Edits to a nanobody modelled against a Streptomyces acyl carrier protein

Target, the acyl carrier protein (possibly one domain of it): MEQNEILENILEFLAKMPGWRGEVTADTQVLDTGQLDSLGIITLMSYIEDSLKVSIPESEFRFERFSTPRSIADLVQENSDGPVVA

Starting nanobody (VHH): QVQLQESGGGLVQPGGSLRLSCAASGSSISDYNMGWYRQPPGKQREWVATIFRGGRTLYADSVKGRFAISRDNAKNTVYLQMNDLKPEDTAVYYCNAFRRGENSWGQGTQVTVSS

Modelled complex:
């Protein structure tokens, strides 16, 4: 899956999360603003595994990787090793 | 909506062990990702561990190798086995159940690690 596709999926998911406020772009500091907290990160991990079919190893899982949607997309792409989802 | 009740907290010496239980009612936990969070005295609630629907587990770095989360869907219960406990593990521990569109919390159980 291309990084741009991953990024668009991440942005859409974040915007639809319950209680999400404000606009979000690729470089929004979602951790610093508090828009994404630890429960949000774990919820997003569930989405990544179930919908994007990417498993992020525990050794690569660090909360700071979730600082912006772009960083999240990079983490997902780094751990993509299967065929592109049709 | 699922209702959650934690138990198994208490006072324990450093190096000791406790097993927390989270009994669920109202819905089957087989449809939920389950987790444990804790709130140390005077601090914000922090993530401890998650067990996803599919059985995959994740842990905070501070508890890796010492804590083990598990689920028993037949008993509708989630567990947190806590080994090699340290004073910094002192906190109120909360069980959490979540899925798309739903997020439920228990009332918490106190764990105190002190000599």
């Amino acid at each position: 899956m291309e990084q741009n596709e991953i990024l668009e999926n991440i942005l859409e998911f974040l915007a639809k999360m319950p209680g999400w406020r404000g606009e979000v772009t690729a470089d929004t500091q979602v951790l610093d603003t508090g828009q994404l907290d630890s429960l949000g990160i774990i919820t997003l991990m569930s989405y990544i595994e179930d919908s994007l079919k990417v498993s992020i190893p525990e050794s690569e899982f660090r909360f700071e990787r979730f600082s912006t949607p772009r960083s999240i997309a990079d983490l997902v792409q780094e751990n993509s090793d299967g065929p592109v989802v049709a | 909506q699922v209702q959650l009740q934690e138990s198994g907290g208490g006072l324990v010496q450093p190096g000791g062990s406790l097993r927390l239980s989270c009994a669920a009612s109202g819905s089957s936990i087989s449809d939920y990702n389950m987790g444990w969070y804790r709130q140390p005295p005077g601090k914000q609630r922090e993530w401890v561990a998650t067990i996803f629907r599919g059985g995959r587990t994740l842990y905070a770095d501070s508890v890796k190798g010492r804590f083990a989360i598990s689920r028993d869907n037949a008993k509708n219960t989630v567990y947190l086995q806590m080994n090699d406990l340290k004073p910094e593990d002192t906190a109120v521990y909360y069980c959490n159940a979540f899925r798309r569109g739903e997020n439920s919390w228990g009332q918490g159980t106190q764990v105190t690690v002190s000599s």

The target site combines helical residues, including nonpolar L39, I42 and F63 and acidic E49, D50 and E58, with loop residues S55 to P57 and F61. The starting binder meets it with all three CDRs and with framework residues Y37, W47 and K64. Numbering is sequential along each chain and follows no antibody scheme.

None of these binders has been made or assayed, and all structures and binding effects are computed. Each design is compared with the parent sequence, the best one up to that point.

Design 1. For T50→M in CDR2, the bottom line is improved predicted binding. Both side chains rest on target I42, but the longer, nonpolar methionine probably suits that greasy surface better. Nearby, binder N33 gains a hydrogen bond to target D50, F52 shifts from target S46 to E49, R56 packs against target S55, and F98 leaves target I42. This design becomes the parent sequence.

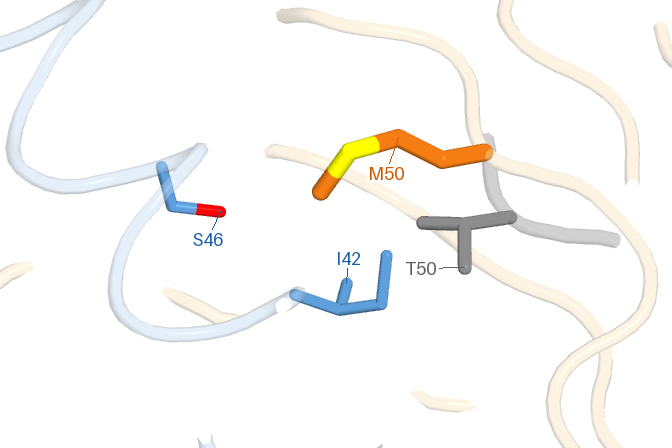
T50→M beside target I42 and S46, with the old side chain gray, the new one orange and target residues blue. Only one of the repeated predictions is pictured each time, with dashes for its possible hydrogen bonds; the text goes by what most predictions agree on, which may be fewer bonds.

Design 2. With Y59→L in CDR2, the binder is predicted to hold the target about as firmly. Position 59 hydrogen-bonds to target E58 through the backbone before and after, which may explain why the side chain matters little. The edit is not kept.

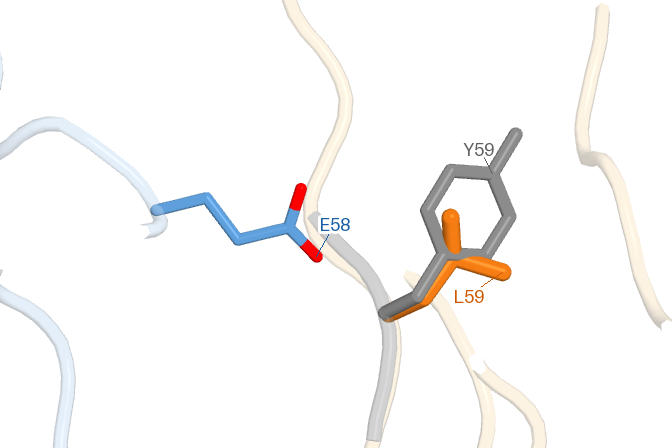
Y59→L beside target E58.

Design 3. Carrying F52→A and L58→M in CDR2, the binder is predicted to fall far short of the parent sequence. In the parent, F52 lies against target M45 and E49, and L58 against target E58. The variant has no reliable docked structure. Losing the large ring is a plausible cause, but this pair cannot separate the edits.

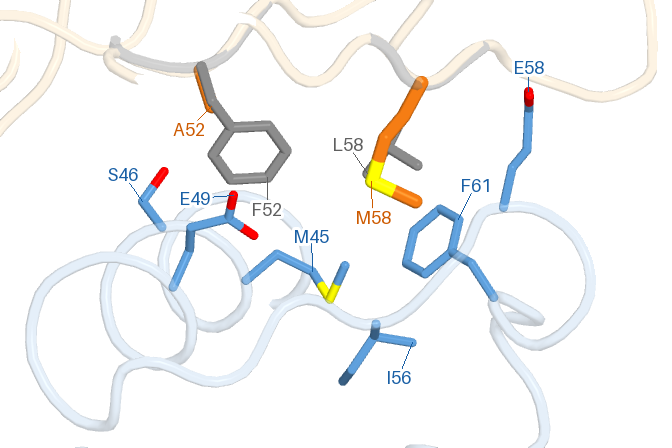
F52→A and L58→M, laid onto the parent's pose, with target M45, S46, E49, I56, E58 and F61.

Design 4. The net result of M50→N and R53→Y in CDR2 is much poorer predicted binding. The first edit puts a polar amide where methionine covered target I42, and the second removes the positive charge that paired with target D50. The binder can no longer be placed with confidence, and either loss could be responsible.

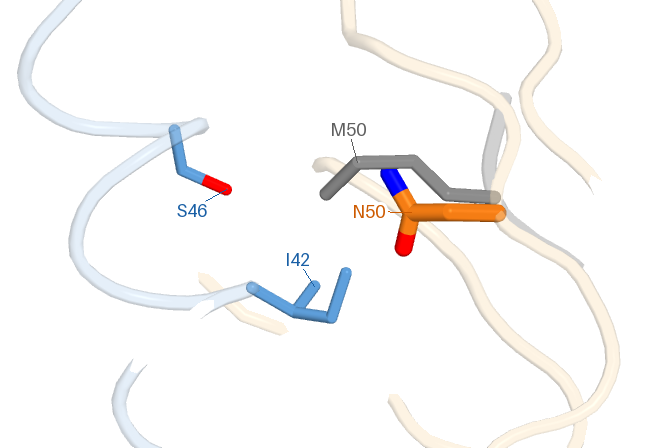
M50→N beside target I42 and S46.

Design 5. With N103→H in CDR3, the binder is expected to grip the target more firmly. Asparagine only grazes target L39, whereas histidine packs against it and hydrogen-bonds to target T43. A ring bearing polar nitrogens seems well suited to these nonpolar and polar neighbours. Binder W47 also gains a backbone hydrogen bond with target S38. The edit is carried forward.

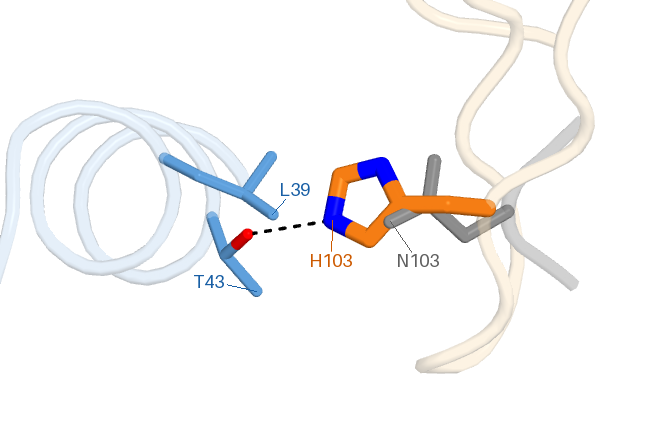
N103→H beside target L39 and T43.

Design 6. Assessed with L58→F, the binder greatly underperforms the parent sequence in the prediction. Leucine rests on target E58, and phenylalanine reaches target M45 and F61 as well. Binder F52 also meets target M45, while W47 loses its bond to target S38. The added contacts do not explain the drop, though the ring may be too bulky here.

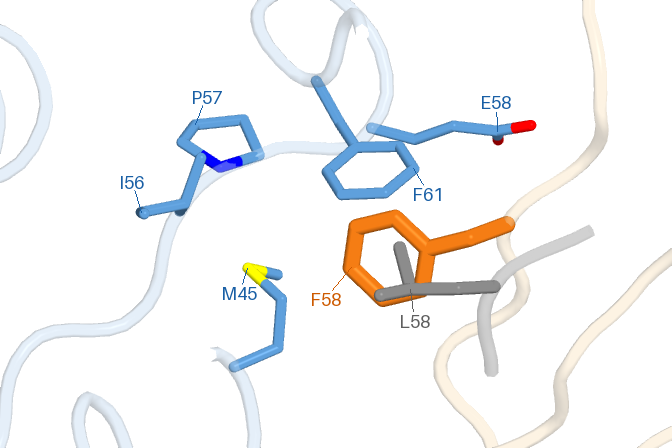
L58→F among target M45, I56, P57, E58 and F61.

Design 7. For F52→H, the upshot is much weaker predicted binding. Phenylalanine lies against target E49, but with histidine no dependable pose emerges. A smaller, more polar ring apparently cannot stand in for it.

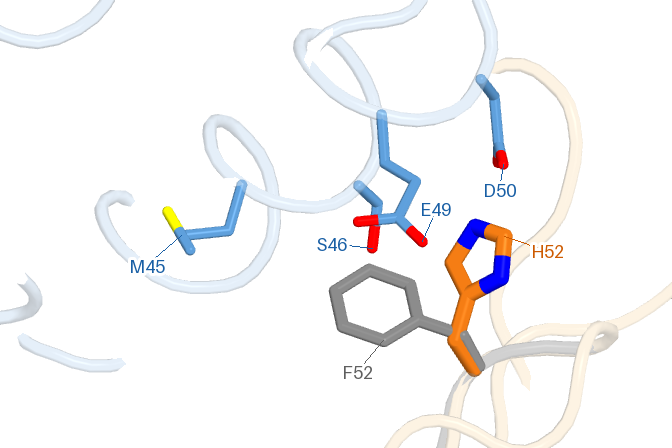
F52→H, laid onto the parent's pose, with target M45, S46, E49 and D50.

Design 8. With F52→R and R53→N, the modelled hold on the target is far looser. The ring on target E49 and the salt bridge to target D50 are removed together, and the binder's placement becomes uncertain. Although arginine at 52 could in principle pair with the nearby acids, it evidently does not offset these losses.

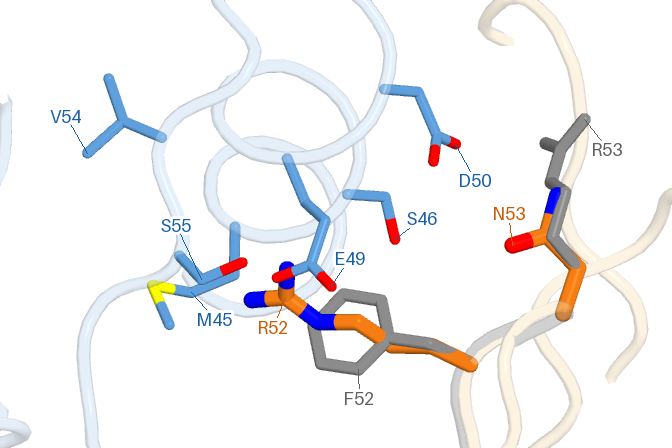
F52→R and R53→N, laid onto the parent's pose, with target M45, S46, E49, D50, V54 and S55.

Design 9. Given L58→I, the binder is predicted to underperform the parent sequence. Both isomers pack against target E58, so the contacts offer no explanation. Isoleucine branches closer to the backbone and may fit less comfortably.

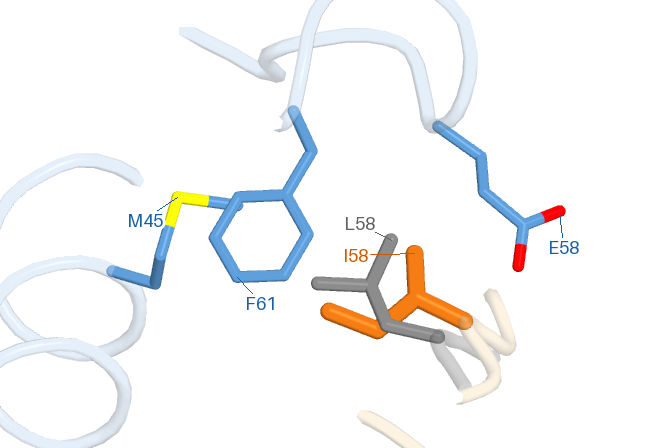
L58→I beside target M45, E58 and F61.

Design 10. The bottom line on R56→H in CDR2 is far poorer predicted binding. Arginine forms a salt bridge with target E49, packs against target S55 and hydrogen-bonds to the backbone of target I56. The histidine variant yields no trustworthy complex, probably because this shorter, mostly neutral side chain cannot fill all three roles.

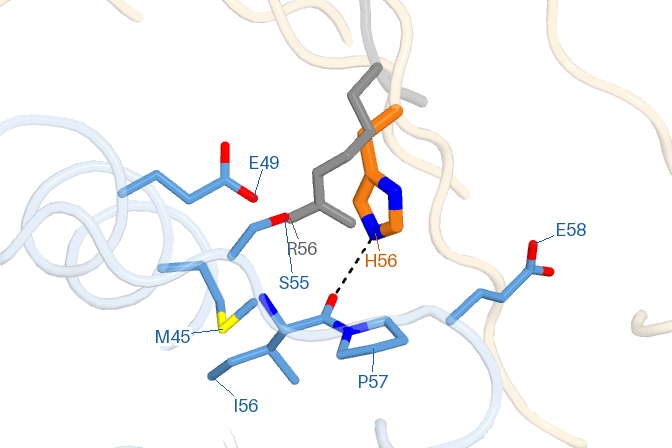
R56→H among target M45, E49, S55, I56, P57 and E58.

Design 11. With F52→A alone, the binder is predicted to hold the target much less firmly. A methyl group replaces the ring that covered target E49, and no convincing pose remains. This suggests that the same edit is enough to account for design 3, leaving the effect of L58→M unknown.

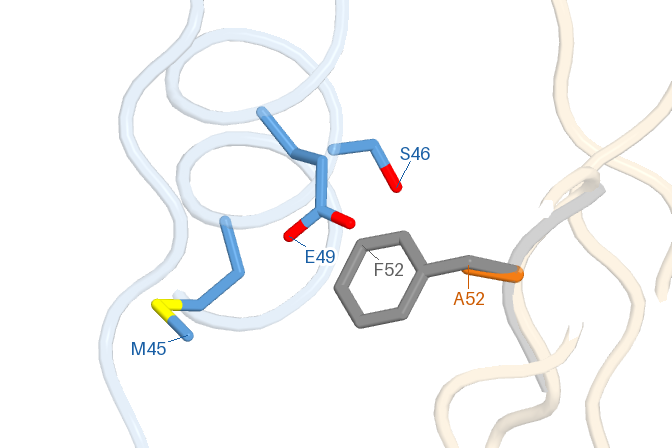
F52→A, laid onto the parent's pose, with target M45, S46 and E49.

Design 12. Evaluated with L58→R, the binder trails the parent sequence by a wide predicted margin. Leucine's neighbour, target E58, might seem to invite a positive charge, yet the variant does not dock reliably. The position appears to need compact nonpolar packing instead.

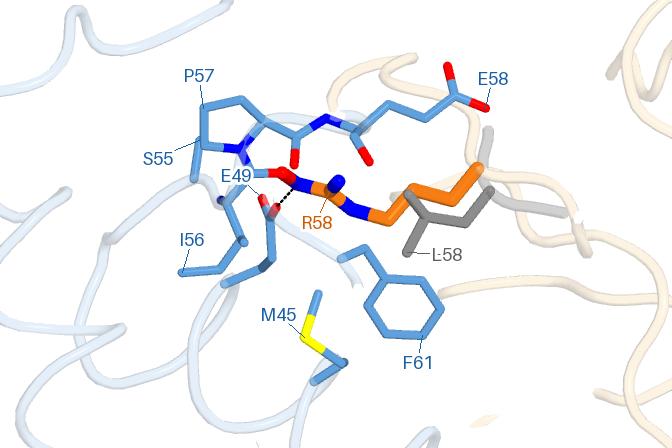
L58→R among target M45, E49, S55, I56, P57, E58 and F61.

Design 13. For F52→I, the result is much poorer computed binding. Isoleucine keeps the nonpolar character of the ring that lay on target E49, but the pose is again unresolved. Together with the alanine and histidine variants, this suggests a need for a side chain that is large and flat as well as nonpolar.

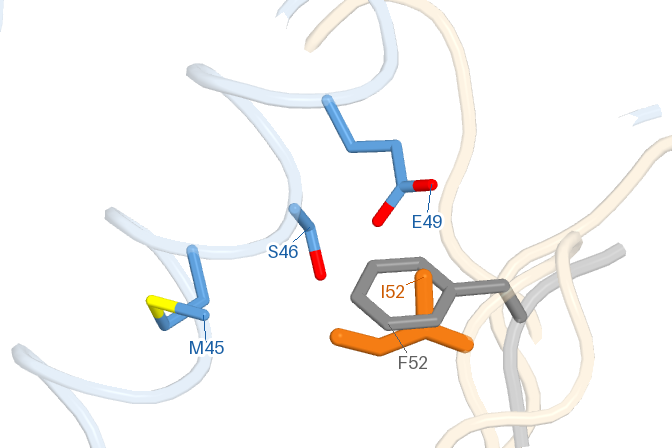
F52→I beside target M45, S46 and E49.

Design 14. With Y59→S in CDR2 and F98→L in CDR3, the binder is predicted to hold the target more firmly. Serine keeps the backbone hydrogen bond to target E58. Phenylalanine at 98 touches target T43 and S46, whereas leucine touches I42 and S46, plausibly a better nonpolar match. Binder W47 loses its bond to target S38. Neither edit is isolated, so the credit cannot be assigned, and both enter the parent sequence.

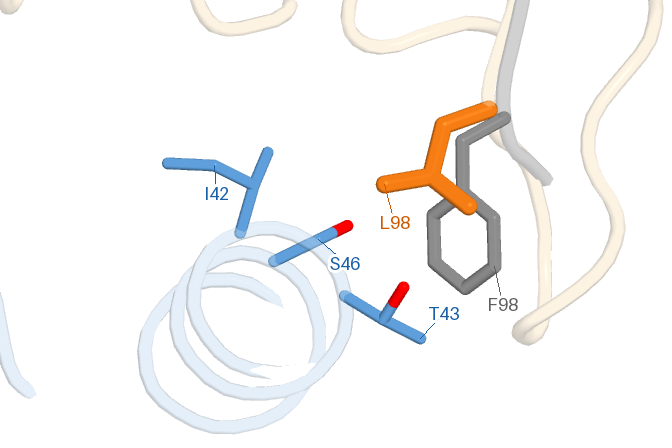
F98→L beside target I42, T43 and S46.

Design 15. Assessed with E102→R in CDR3, the binder is predicted to perform like the parent sequence. Neither side chain makes lasting contact with the target, which probably explains why reversing the charge does so little despite the acidic site. The edit is not kept.

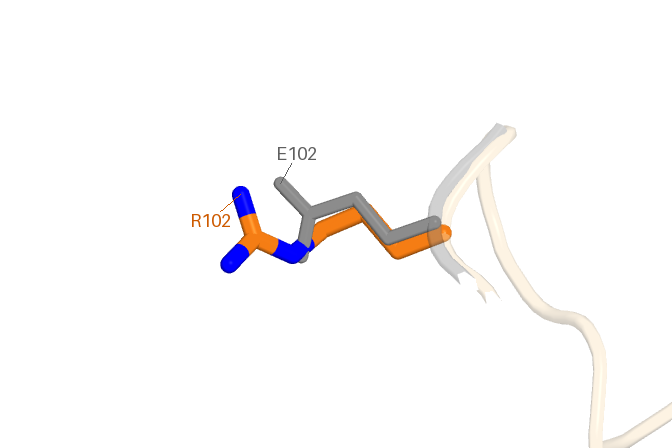
E102→R, with no target residue close enough to be drawn.

Design 16. The net effect of N33→I in CDR1 is poorer predicted binding. Asparagine hydrogen-bonds to target S46 and D50, while isoleucine merely leans on S46. Nonpolar contact seems an inadequate substitute beside these polar groups.

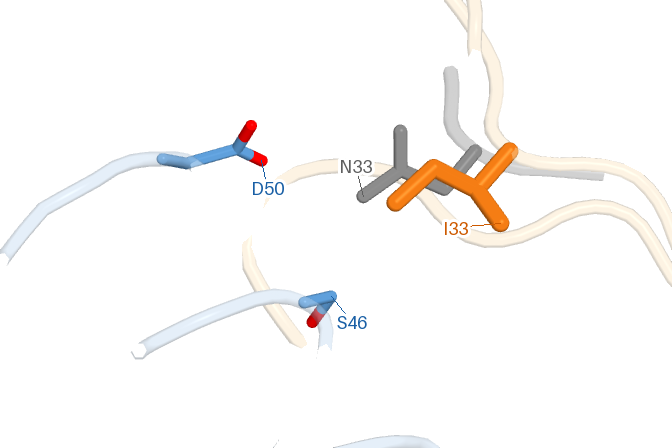
N33→I beside target S46 and D50.

Design 17. With N33→V and the reversion S59→Y, the expected grip is weaker. Valine gives up the hydrogen bonds to target S46 and D50 and scarcely reaches either, while tyrosine keeps the backbone bond to target E58. Binder F52 gains target M45, and L98 loses target I42. The lost hydrogen bonds are a likely cause, as in design 16, but the reversion may contribute.

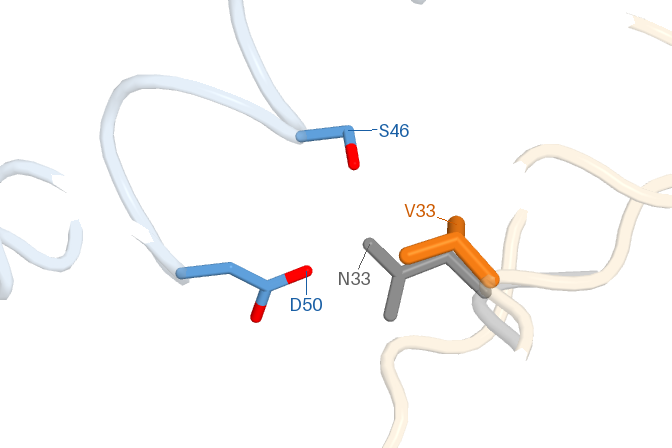
N33→V beside target S46 and D50.

Design 18. Carrying L58→A, the binder underperforms the parent sequence in the model. Alanine still touches target E58 and F61, as leucine does in this parent, but presumably fills the space less well. A new salt bridge between binder D61 and target R62 does not make up the difference.

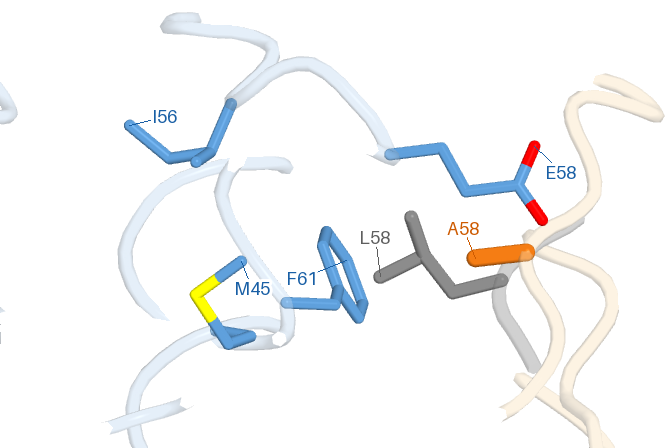
L58→A beside target M45, I56, E58 and F61.

Design 19. For L58→I with G101→A in CDR3, the bottom line is essentially unchanged predicted binding. Isoleucine keeps the contacts with target E58 and F61. Glycine at 101 only brushes target T43, whereas alanine packs against target F13. Binder F52 gains target M45, and K64 loses its salt bridge to target E58. Alanine may offset the cost of isoleucine seen in design 9, but the parent has changed since then. Neither edit is kept.

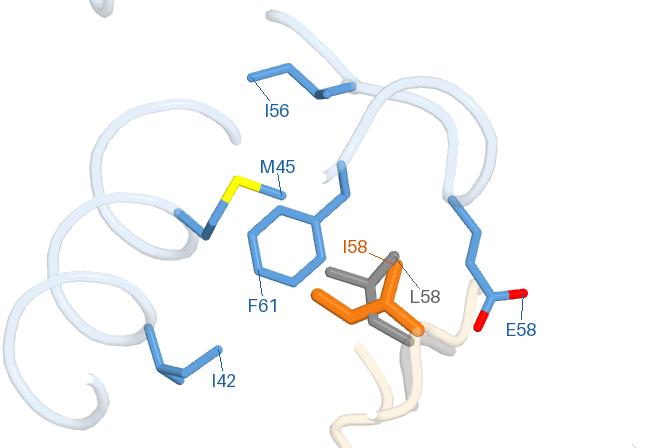
L58→I among target I42, M45, I56, E58 and F61.

The best sequence overall is design 14, which carries T50→M, Y59→S, F98→L and N103→H. It is predicted to bind far better than the starting nanobody, with a confidently modelled interface.

Final sequence: QVQLQESGGGLVQPGGSLRLSCAASGSSISDYNMGWYRQPPGKQREWVAMIFRGGRTLSADSVKGRFAISRDNAKNTVYLQMNDLKPEDTAVYYCNALRRGEHSWGQGTQVTVSS

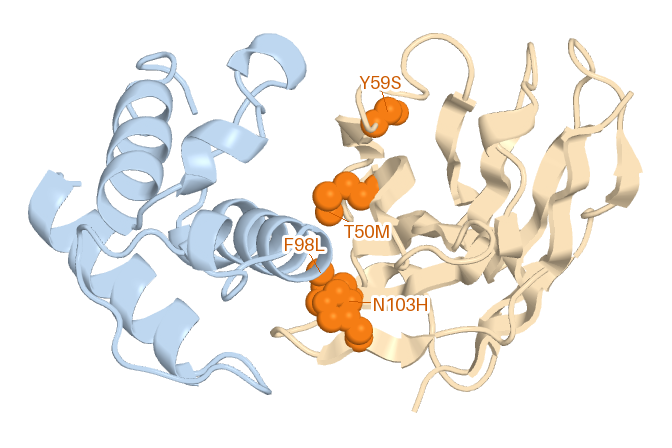
The whole final complex, with the target pale blue, the binder pale orange and side chains that differ from the start as orange spheres.

The predictions favor nonpolar cover for the target's hydrophobic patch. Binder M50 and L98 sit on target I42, and histidine at 103 packs on target L39 while bonding to T43. The unedited framework adds Y37 and W105 on target L39, and W47 on target I42, F61 and F63.

Along the target's acidic side, the predictions favor specific partners: binder N33 hydrogen-bonding to S46 and D50, the F52 ring lying on E49, and the long, charged R56 linking E49 to the backbone of I56. Binder R53 and K64 pair with target D50 and E58, though neither is edited alone. Leucine is the preferred fit at binder position 58, against target E58 and F61, while positions 59 and 102 appear more tolerant.

The edits to avoid, by these predictions, are replacing binder F52, shortening R56, making position 33 nonpolar, and putting a bulky, charged or very small residue at 58. Neither extra contacts nor extra positive charge is enough by itself to improve predicted binding to this target.